Target, a thioredoxin family protein from Terrimonas ferruginea: MRTIICACLLWALPAWSQSAAFSDIMNNALKENKPVVISFSGSDWCLPCMRMHKEIFDTDRFRQATAGYGFYNADFPRRKKNMPAEAVRAVNDSLAARFNPEGKFPFTVVISPAGKLIHSWEGFPDSGIESFYATLQTIRNDYGK

Starting binder, a 78-residue minibinder: GPLTPEEQTNLELFKELARNEEEDYREEFGEEGPLSPEARRERIIEEIAADPAAVEGEEKAEELRPLIERAYDELFGQ

The two are predicted to dock like this:
């Protein structure tokens, strides 16, 4: 009996990679009646955005808390080597015009599958990370109906 | 004195920003470039400090500057 063990090297991702296009995330959210978290961030210049990724978005706790959500990181880097493709920039600019018109960073929103704003956080959650997670749980429960 | 956990996290993140700025300088001007070591240090610290001023205001940028300087100096100082 032969056991096939596929050993995959963990690869380091430069600047927070985006795994799926926004349209695909929203299409799935509509199909499954999920809210969507959108993070507005500056991956290579915004210190509190970098803290949010390190202490919240890149944690197992956040992945677990958002299992019933779509997640999209709208990144606005400043280094030439980090600039996303033009089509991705256009989407991110459009999202900022709709949901972050004041250009705040970090800025985090939850939208419905229909694209309606449900909740927003300005900055790192200074009132406490527990309140942030409690709000995510409350919103998710409202969408299980 | 010893850093709080938040200050230690910020120190690590400022080091990441300082590495980025140094890499961008070397890519544009080469290892030495036109600036003296002291002028290069000041330019990079100013670039990093400007972003808190744009995001969180000038008072926060002033508060964080010593930590930015420490981050740069721990990586590239002396």

The site centered on the target's Trp45, Leu47, Pro48 and Met50, bordered by the basic Arg51, Arg78, Arg79 and Lys81. Binder helix 1 laid Leu13, Phe14 and Leu17 across the nonpolar patch, with Glu6, Glu23, Asp24 and Glu27 forming salt bridges at its edges. Helix 2 contributed Asp51, Val55 and Glu56.

All structures and binding outcomes here were computed, not measured. Each trial was compared with the baseline, the best design up to that point, and its substitutions were carried forward only if it became the new baseline.

## Trial 1

Where N20Y/E23D/V55R was made, predicted affinity slipped. The binder's Tyr20 still lay against target Arg79 but lacked asparagine's hydrogen bond, and the shorter Asp23 reached Lys81 but no longer Arg79. Binder Arg55 gave up target Trp45 while gaining a hydrogen bond to the Phe105 backbone. Salt bridges to target Arg51 and Arg78 also disappeared, and a new one from binder Glu21 to Arg79 apparently did not compensate.

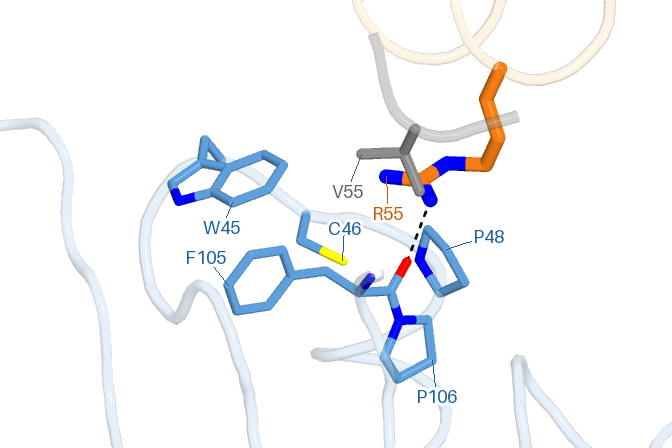
V55R beside target Trp45, Pro48 and Phe105, with the old side chain gray, the new one orange and target residues blue. These views use one predicted model apiece and draw its polar contacts as dashes; the text follows the consensus of the predictions, so the two can differ.

## Trial 2

E12D/L13F/E56D was a large predicted setback. No reliable placement of the binder emerged, so the new contacts were unknown. Binder Leu13 had nestled among target Leu47, Met50 and Arg51, where a rigid ring may fit poorly. The other substitutions shortened acids near target Lys54 and Pro48.

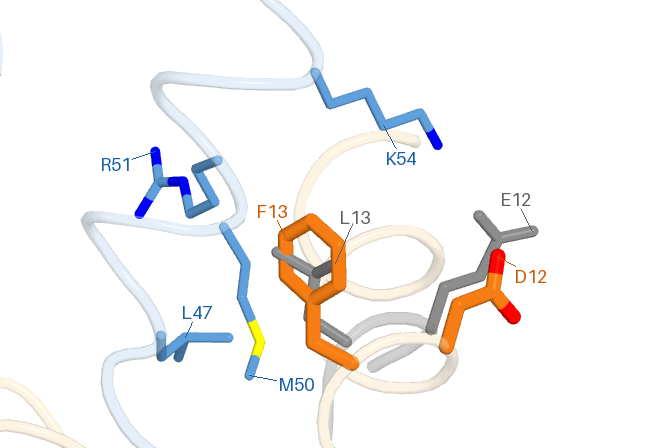
L13F and E12D near target Leu47, Met50, Arg51 and Lys54.

## Trial 3

N10D/F14E/D24E made the binder bind worse in the prediction, and its position became uncertain. Binder Phe14 had touched target Leu47 and Asn10 had grazed it, so two new charges beside that nonpolar side chain were a plausible cost. D24E kept the charge that paired with target Arg79 but changed its reach.

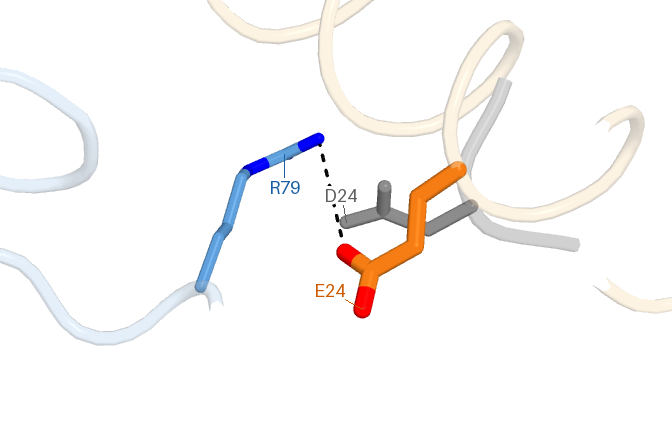
D24E with target Arg79.

## Trial 4

T9H/L13Y/D51Y was predicted to strongly disfavor complex formation. The complex could not be modelled with confidence. All three substitutions added bulk: at binder Thr9, on the fringe near target Arg51 and Glu55, at the central Leu13, and at Asp51, which surrendered the charge that had paired with target Arg78.

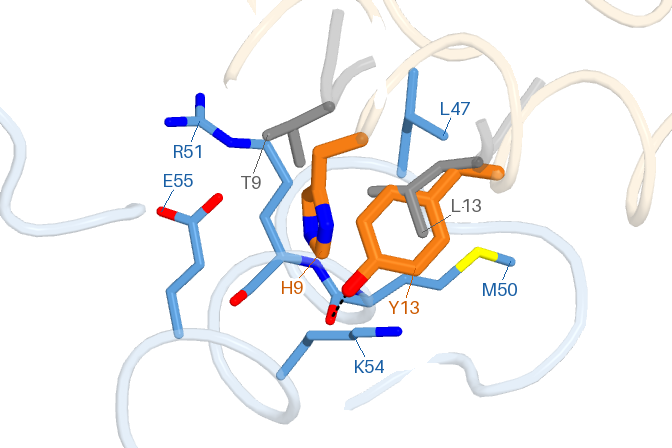
L13Y and T9H near target Leu47, Met50, Arg51, Lys54 and Glu55.

## Trial 5

With P52H/V55S/E74Q in place, predicted binding was much stronger than for the baseline, and this design took over that role. Binder Pro52 had made no lasting contact, whereas His52 rested against target Leu47. Ser55 only brushed the Trp45 and Pro48 that valine had covered, and position 74 stayed off the interface. Binder Asp24 also settled against target Arg79. Added cover for Leu47 was a plausible explanation, but no substitution was tested alone.

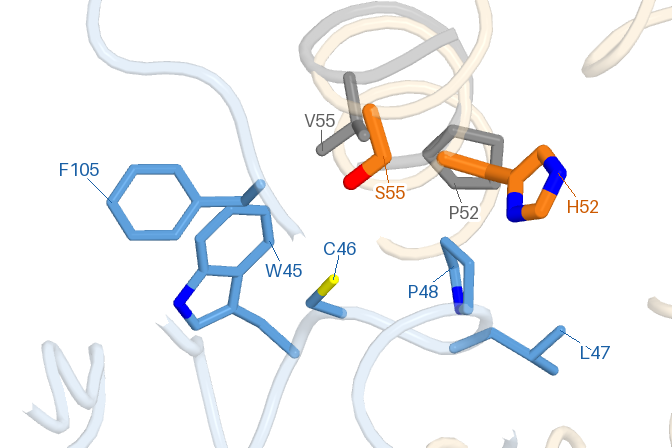
V55S and P52H with target Trp45, Cys46, Leu47, Pro48 and Phe105.

## Trial 6

The computed outcome of E6Y/L17Y/E27M was a large loss of target engagement. No dependable binding arrangement was found. The binder lost the acids that had paired with target Arg51 and Lys81, while Leu17, which had sat against target Trp45 and Met50, became larger and more polar.

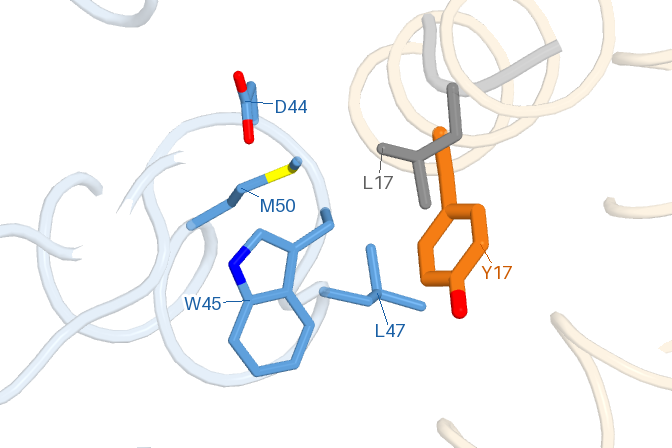
L17Y near target Asp44, Trp45, Leu47 and Met50.

## Trial 7

Where L13I/L17Q/E47S was made, predicted affinity fell sharply, and the binder's placement was unresolved. Binder Glu47 had no stable contact, which pointed suspicion at the two leucines over the target's nonpolar patch. Isoleucine branches closer to the backbone than leucine, and glutamine would bring a polar amide to target Trp45 and Met50.

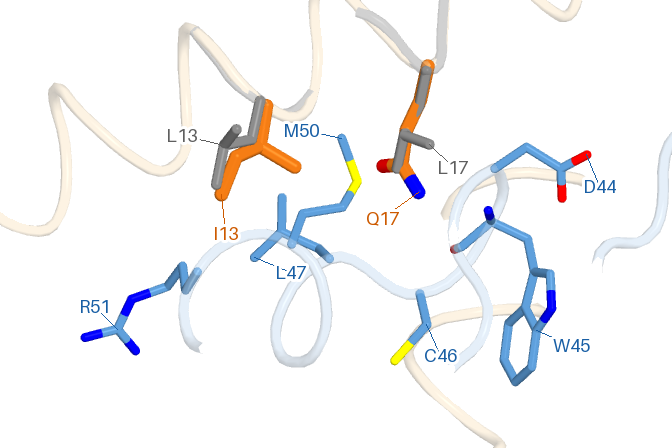
L13I and L17Q, with the variant laid onto the earlier design's pose, near target Trp45, Leu47, Met50 and Arg51.

## Trial 8

N20S/E23L/E27K amounted to a major setback in the prediction, which offered no trustworthy complex. These binder positions had supplied a hydrogen bond to target Arg79 and salt bridges to Arg79 and Lys81. Removing two acids and adding a lysine probably spoiled the charge match.

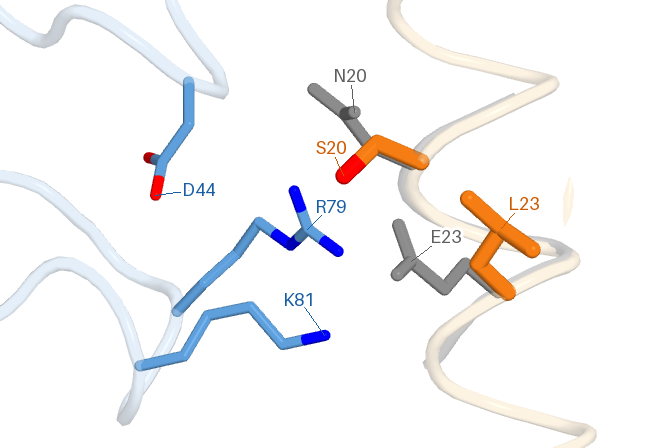
N20S and E23L, with the variant laid onto the earlier design's pose, near target Asp44, Arg79 and Lys81.

## Trial 9

E16G/E21D/E56F left the binder expected to bind far worse. Its position on the target was again uncertain. Glycine removed the side chain that had leaned on target Met50 and may have loosened helix 1, while binder Phe56 introduced a ring where glutamate had met target Pro48. Binder Glu21 had no regular partner.

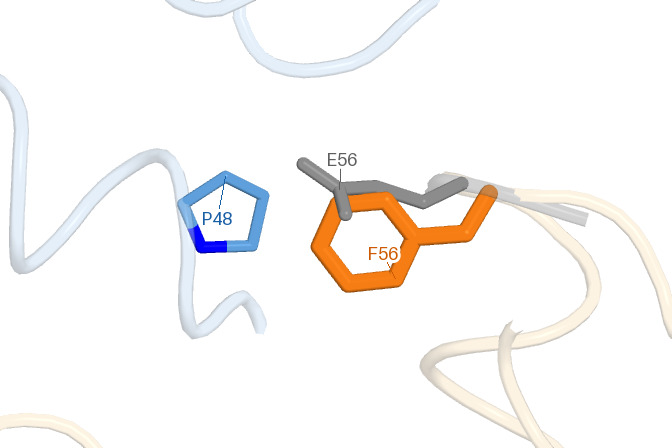
E56F beside target Pro48.

## Trial 10

E27D/E47D/E56D likely disfavored complex formation, according to the prediction. Each binder acid kept its charge but lost a methylene. Asp27 no longer reached target Lys81, Asp56 only skimmed Pro48, and position 47 remained out of contact. Side-chain length therefore appeared to matter as well as charge.

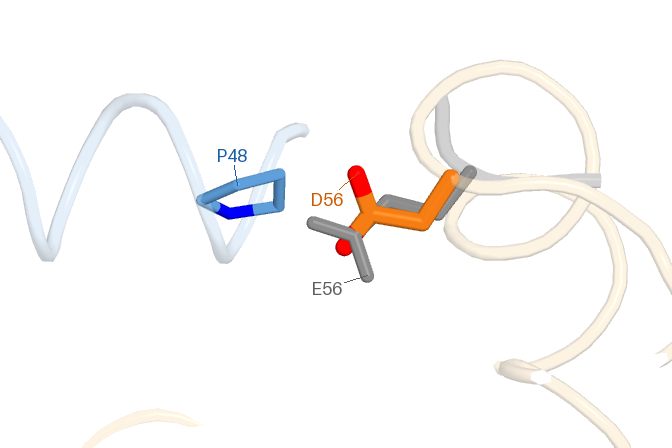
E56D beside target Pro48.

## Trial 11

With A18Y/R19Q/P66R in place, computed binding was stronger than for the baseline, so these substitutions were carried forward. None of the three held a contact with the target, before or after. Elsewhere, binder Leu17 gained contact with target Asp44 and Leu47, and His52 with Pro48, while Phe14 left Leu47. A subtle reseating of the helices was possible, but the contacts did not reveal the cause.

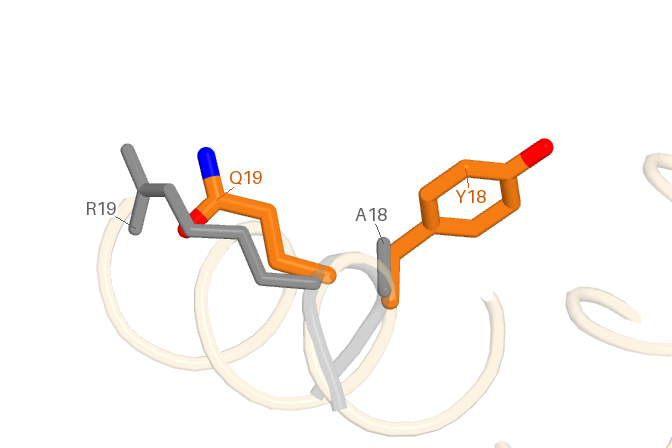
A18Y and R19Q, with no target residue close enough to be drawn.

## Trial 12

For E16G/E27L/L64A, the predicted result was a large loss of engagement. The binder let go of target Met50 at position 16, Lys81 at position 27 and Leu47 at position 64, in helix 3. A hydrogen bond that binder Ser55 made to the target's Phe105 backbone in the baseline also vanished. Binder Phe14 returned to Leu47, evidently without making up the deficit.

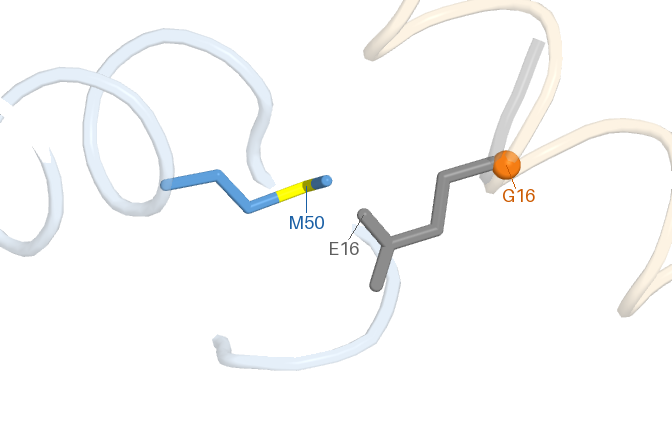
E16G beside target Met50.

## Trial 13

Where L13S/E56Q/L64F was made, modelled affinity dropped steeply. Binder Ser13 kept target Met50 but lost Leu47 and Arg51. Gln56 looked locally favorable, retaining target Pro48, shedding a like-charge approach to Asp126 and hydrogen bonding to the Phe105 backbone. Binder Phe64 still touched Leu47. The missing leucine at 13 was the likeliest cost, although binder Asp51 also came away from target Trp45.

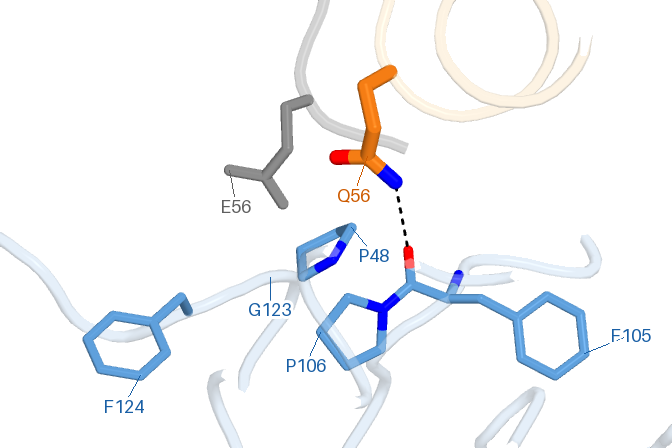
E56Q with target Pro48, Phe105, Pro106, Gly123 and Phe124.

## Trial 14

L13E/E23K/K60R proved a severe predicted setback. The binder could not be placed reliably. Its Glu13 would put a charge against target Leu47 and Met50, and Lys23 reversed a charge that had paired with target Arg79 and Lys81. K60R was chemically milder, preserving the positive charge that had met target Asp126.

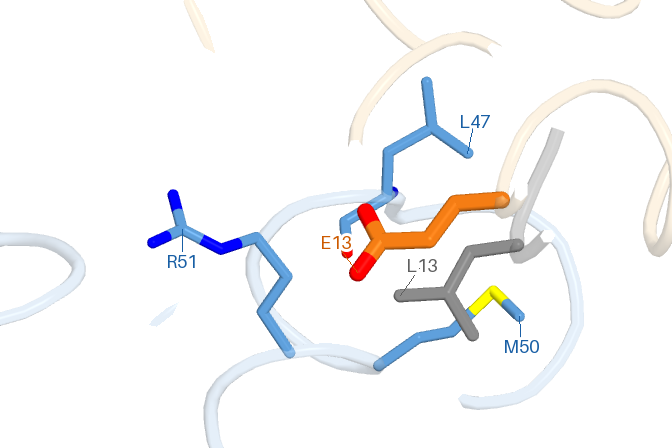
L13E near target Leu47, Met50 and Arg51.

## Trial 15

E6R/E27K/D51S made predicted binding to the target much worse. Binder Arg6 gained a salt bridge to target Asp126 but now faced Arg51, glutamate's former partner, with a like charge. Binder Lys27 lost target Lys81, and Ser51 lost the salt bridge to Arg78 and only grazed Trp45. One new pairing seemed poor compensation for withdrawing three acids from a basic rim.

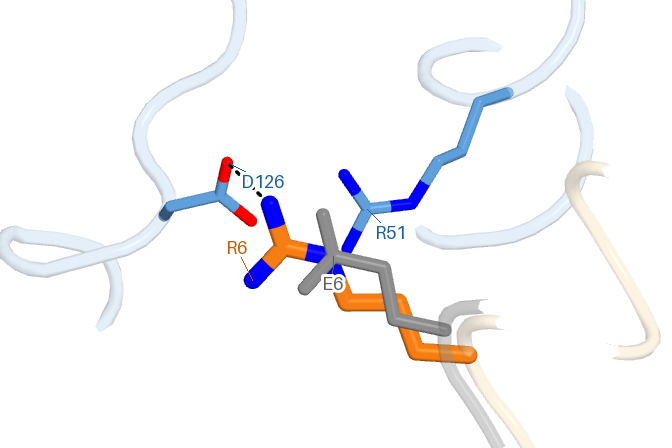
E6R with target Arg51 and Asp126.

## Trial 16

E16A/D51S/L64A was computed to weigh heavily against complex formation. The binder's new alanines fell short of target Met50 and Leu47. Binder Ser51 stayed against target Trp45 but offered Arg78 a hydrogen bond in place of a salt bridge, and Lys60 lost its pairing with target Asp126. Alanine suits helices, so at position 16 the missing contact seemed a better explanation than glycine's flexibility alone.

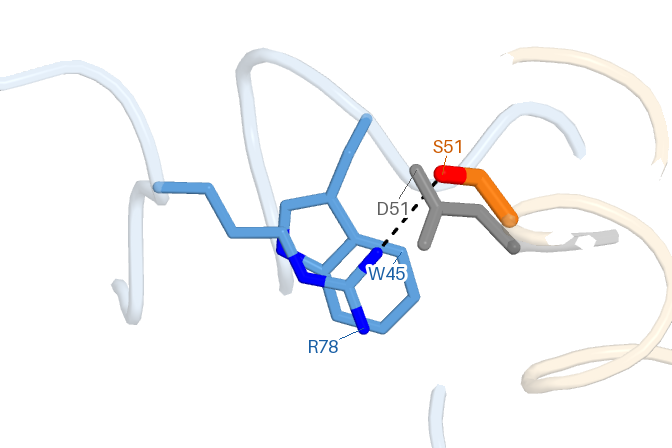
D51S, with the old binder laid onto the new pose, beside target Trp45 and Arg78.

## Trial 17

With T9D/L13I/N20S in place, predicted binding was far weaker than for the baseline. Binder Asp9 traded threonine's contact with target Lys54 for a position near the like-charged Glu55. Ile13 kept leucine's partners and added Lys54, so lost contacts could not implicate it. Binder Ser20 still hydrogen bonded to target Arg79 but no longer lay against it, and Glu23 lost target Lys81. Repulsion and a weaker hold on the basic rim were plausible causes.

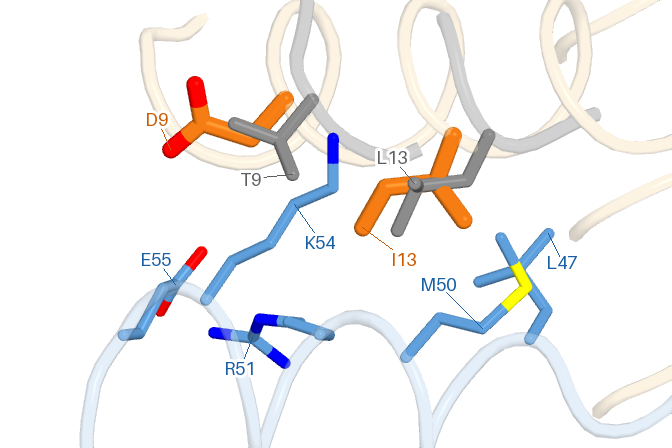
L13I and T9D with target Leu47, Met50, Arg51, Lys54 and Glu55.

## The resulting design

The best design came from trial 11: GPLTPEEQTNLELFKELYQNEEEDYREEFGEEGPLSPEARRERIIEEIAADHAASEGEEKAEELRRLIERAYDQLFGQ

It carried A18Y/R19Q/P52H/V55S/P66R/E74Q and was predicted to bind far better than the starting design, with a confidently modelled interface.

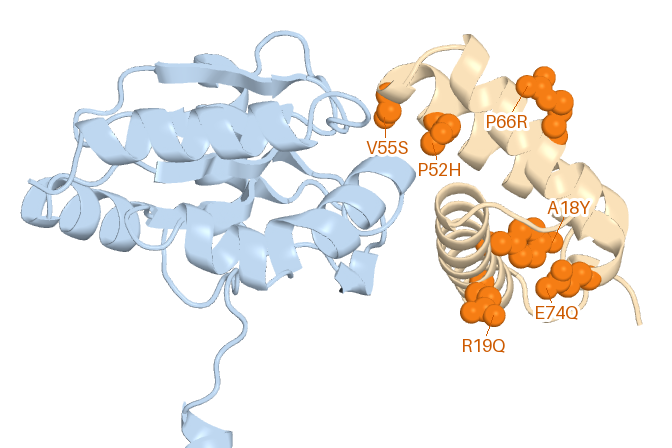
The whole final complex, with the target pale blue, the binder pale orange and the side chains that differ from the start as orange spheres.

## What the target wants

The predictions favored close, mostly nonpolar cover for the target's Trp45, Leu47, Pro48 and Met50. The binder supplied it through Leu13, Leu17 and Leu64, supported by His52 and the long side chains of Glu16 and Glu56. A small hydroxyl at 55 could reach the target's Phe105 backbone. Every variant replacing Leu13 fared far worse, whether the replacement was aromatic, polar, charged or isoleucine.

Around that patch, they favored binder acids of sufficient reach: Glu6 for target Arg51, Asp51 for Arg78, Glu23 and Asp24 for Arg79, and Glu23 and Glu27 for Lys81. Binder Asn20 added a hydrogen bond to Arg79, Glu12 paired with target Lys54, and Lys60 with target Asp126.

The predictions argued against neutralizing or reversing those acids, shortening binder Glu23 or Glu27, trimming positions 16 and 64, and placing an acid at 9 near target Glu55. Because substitutions always came in threes, these preferences remained inferences, best supported at positions 13 and 27, where several different replacements pointed the same way.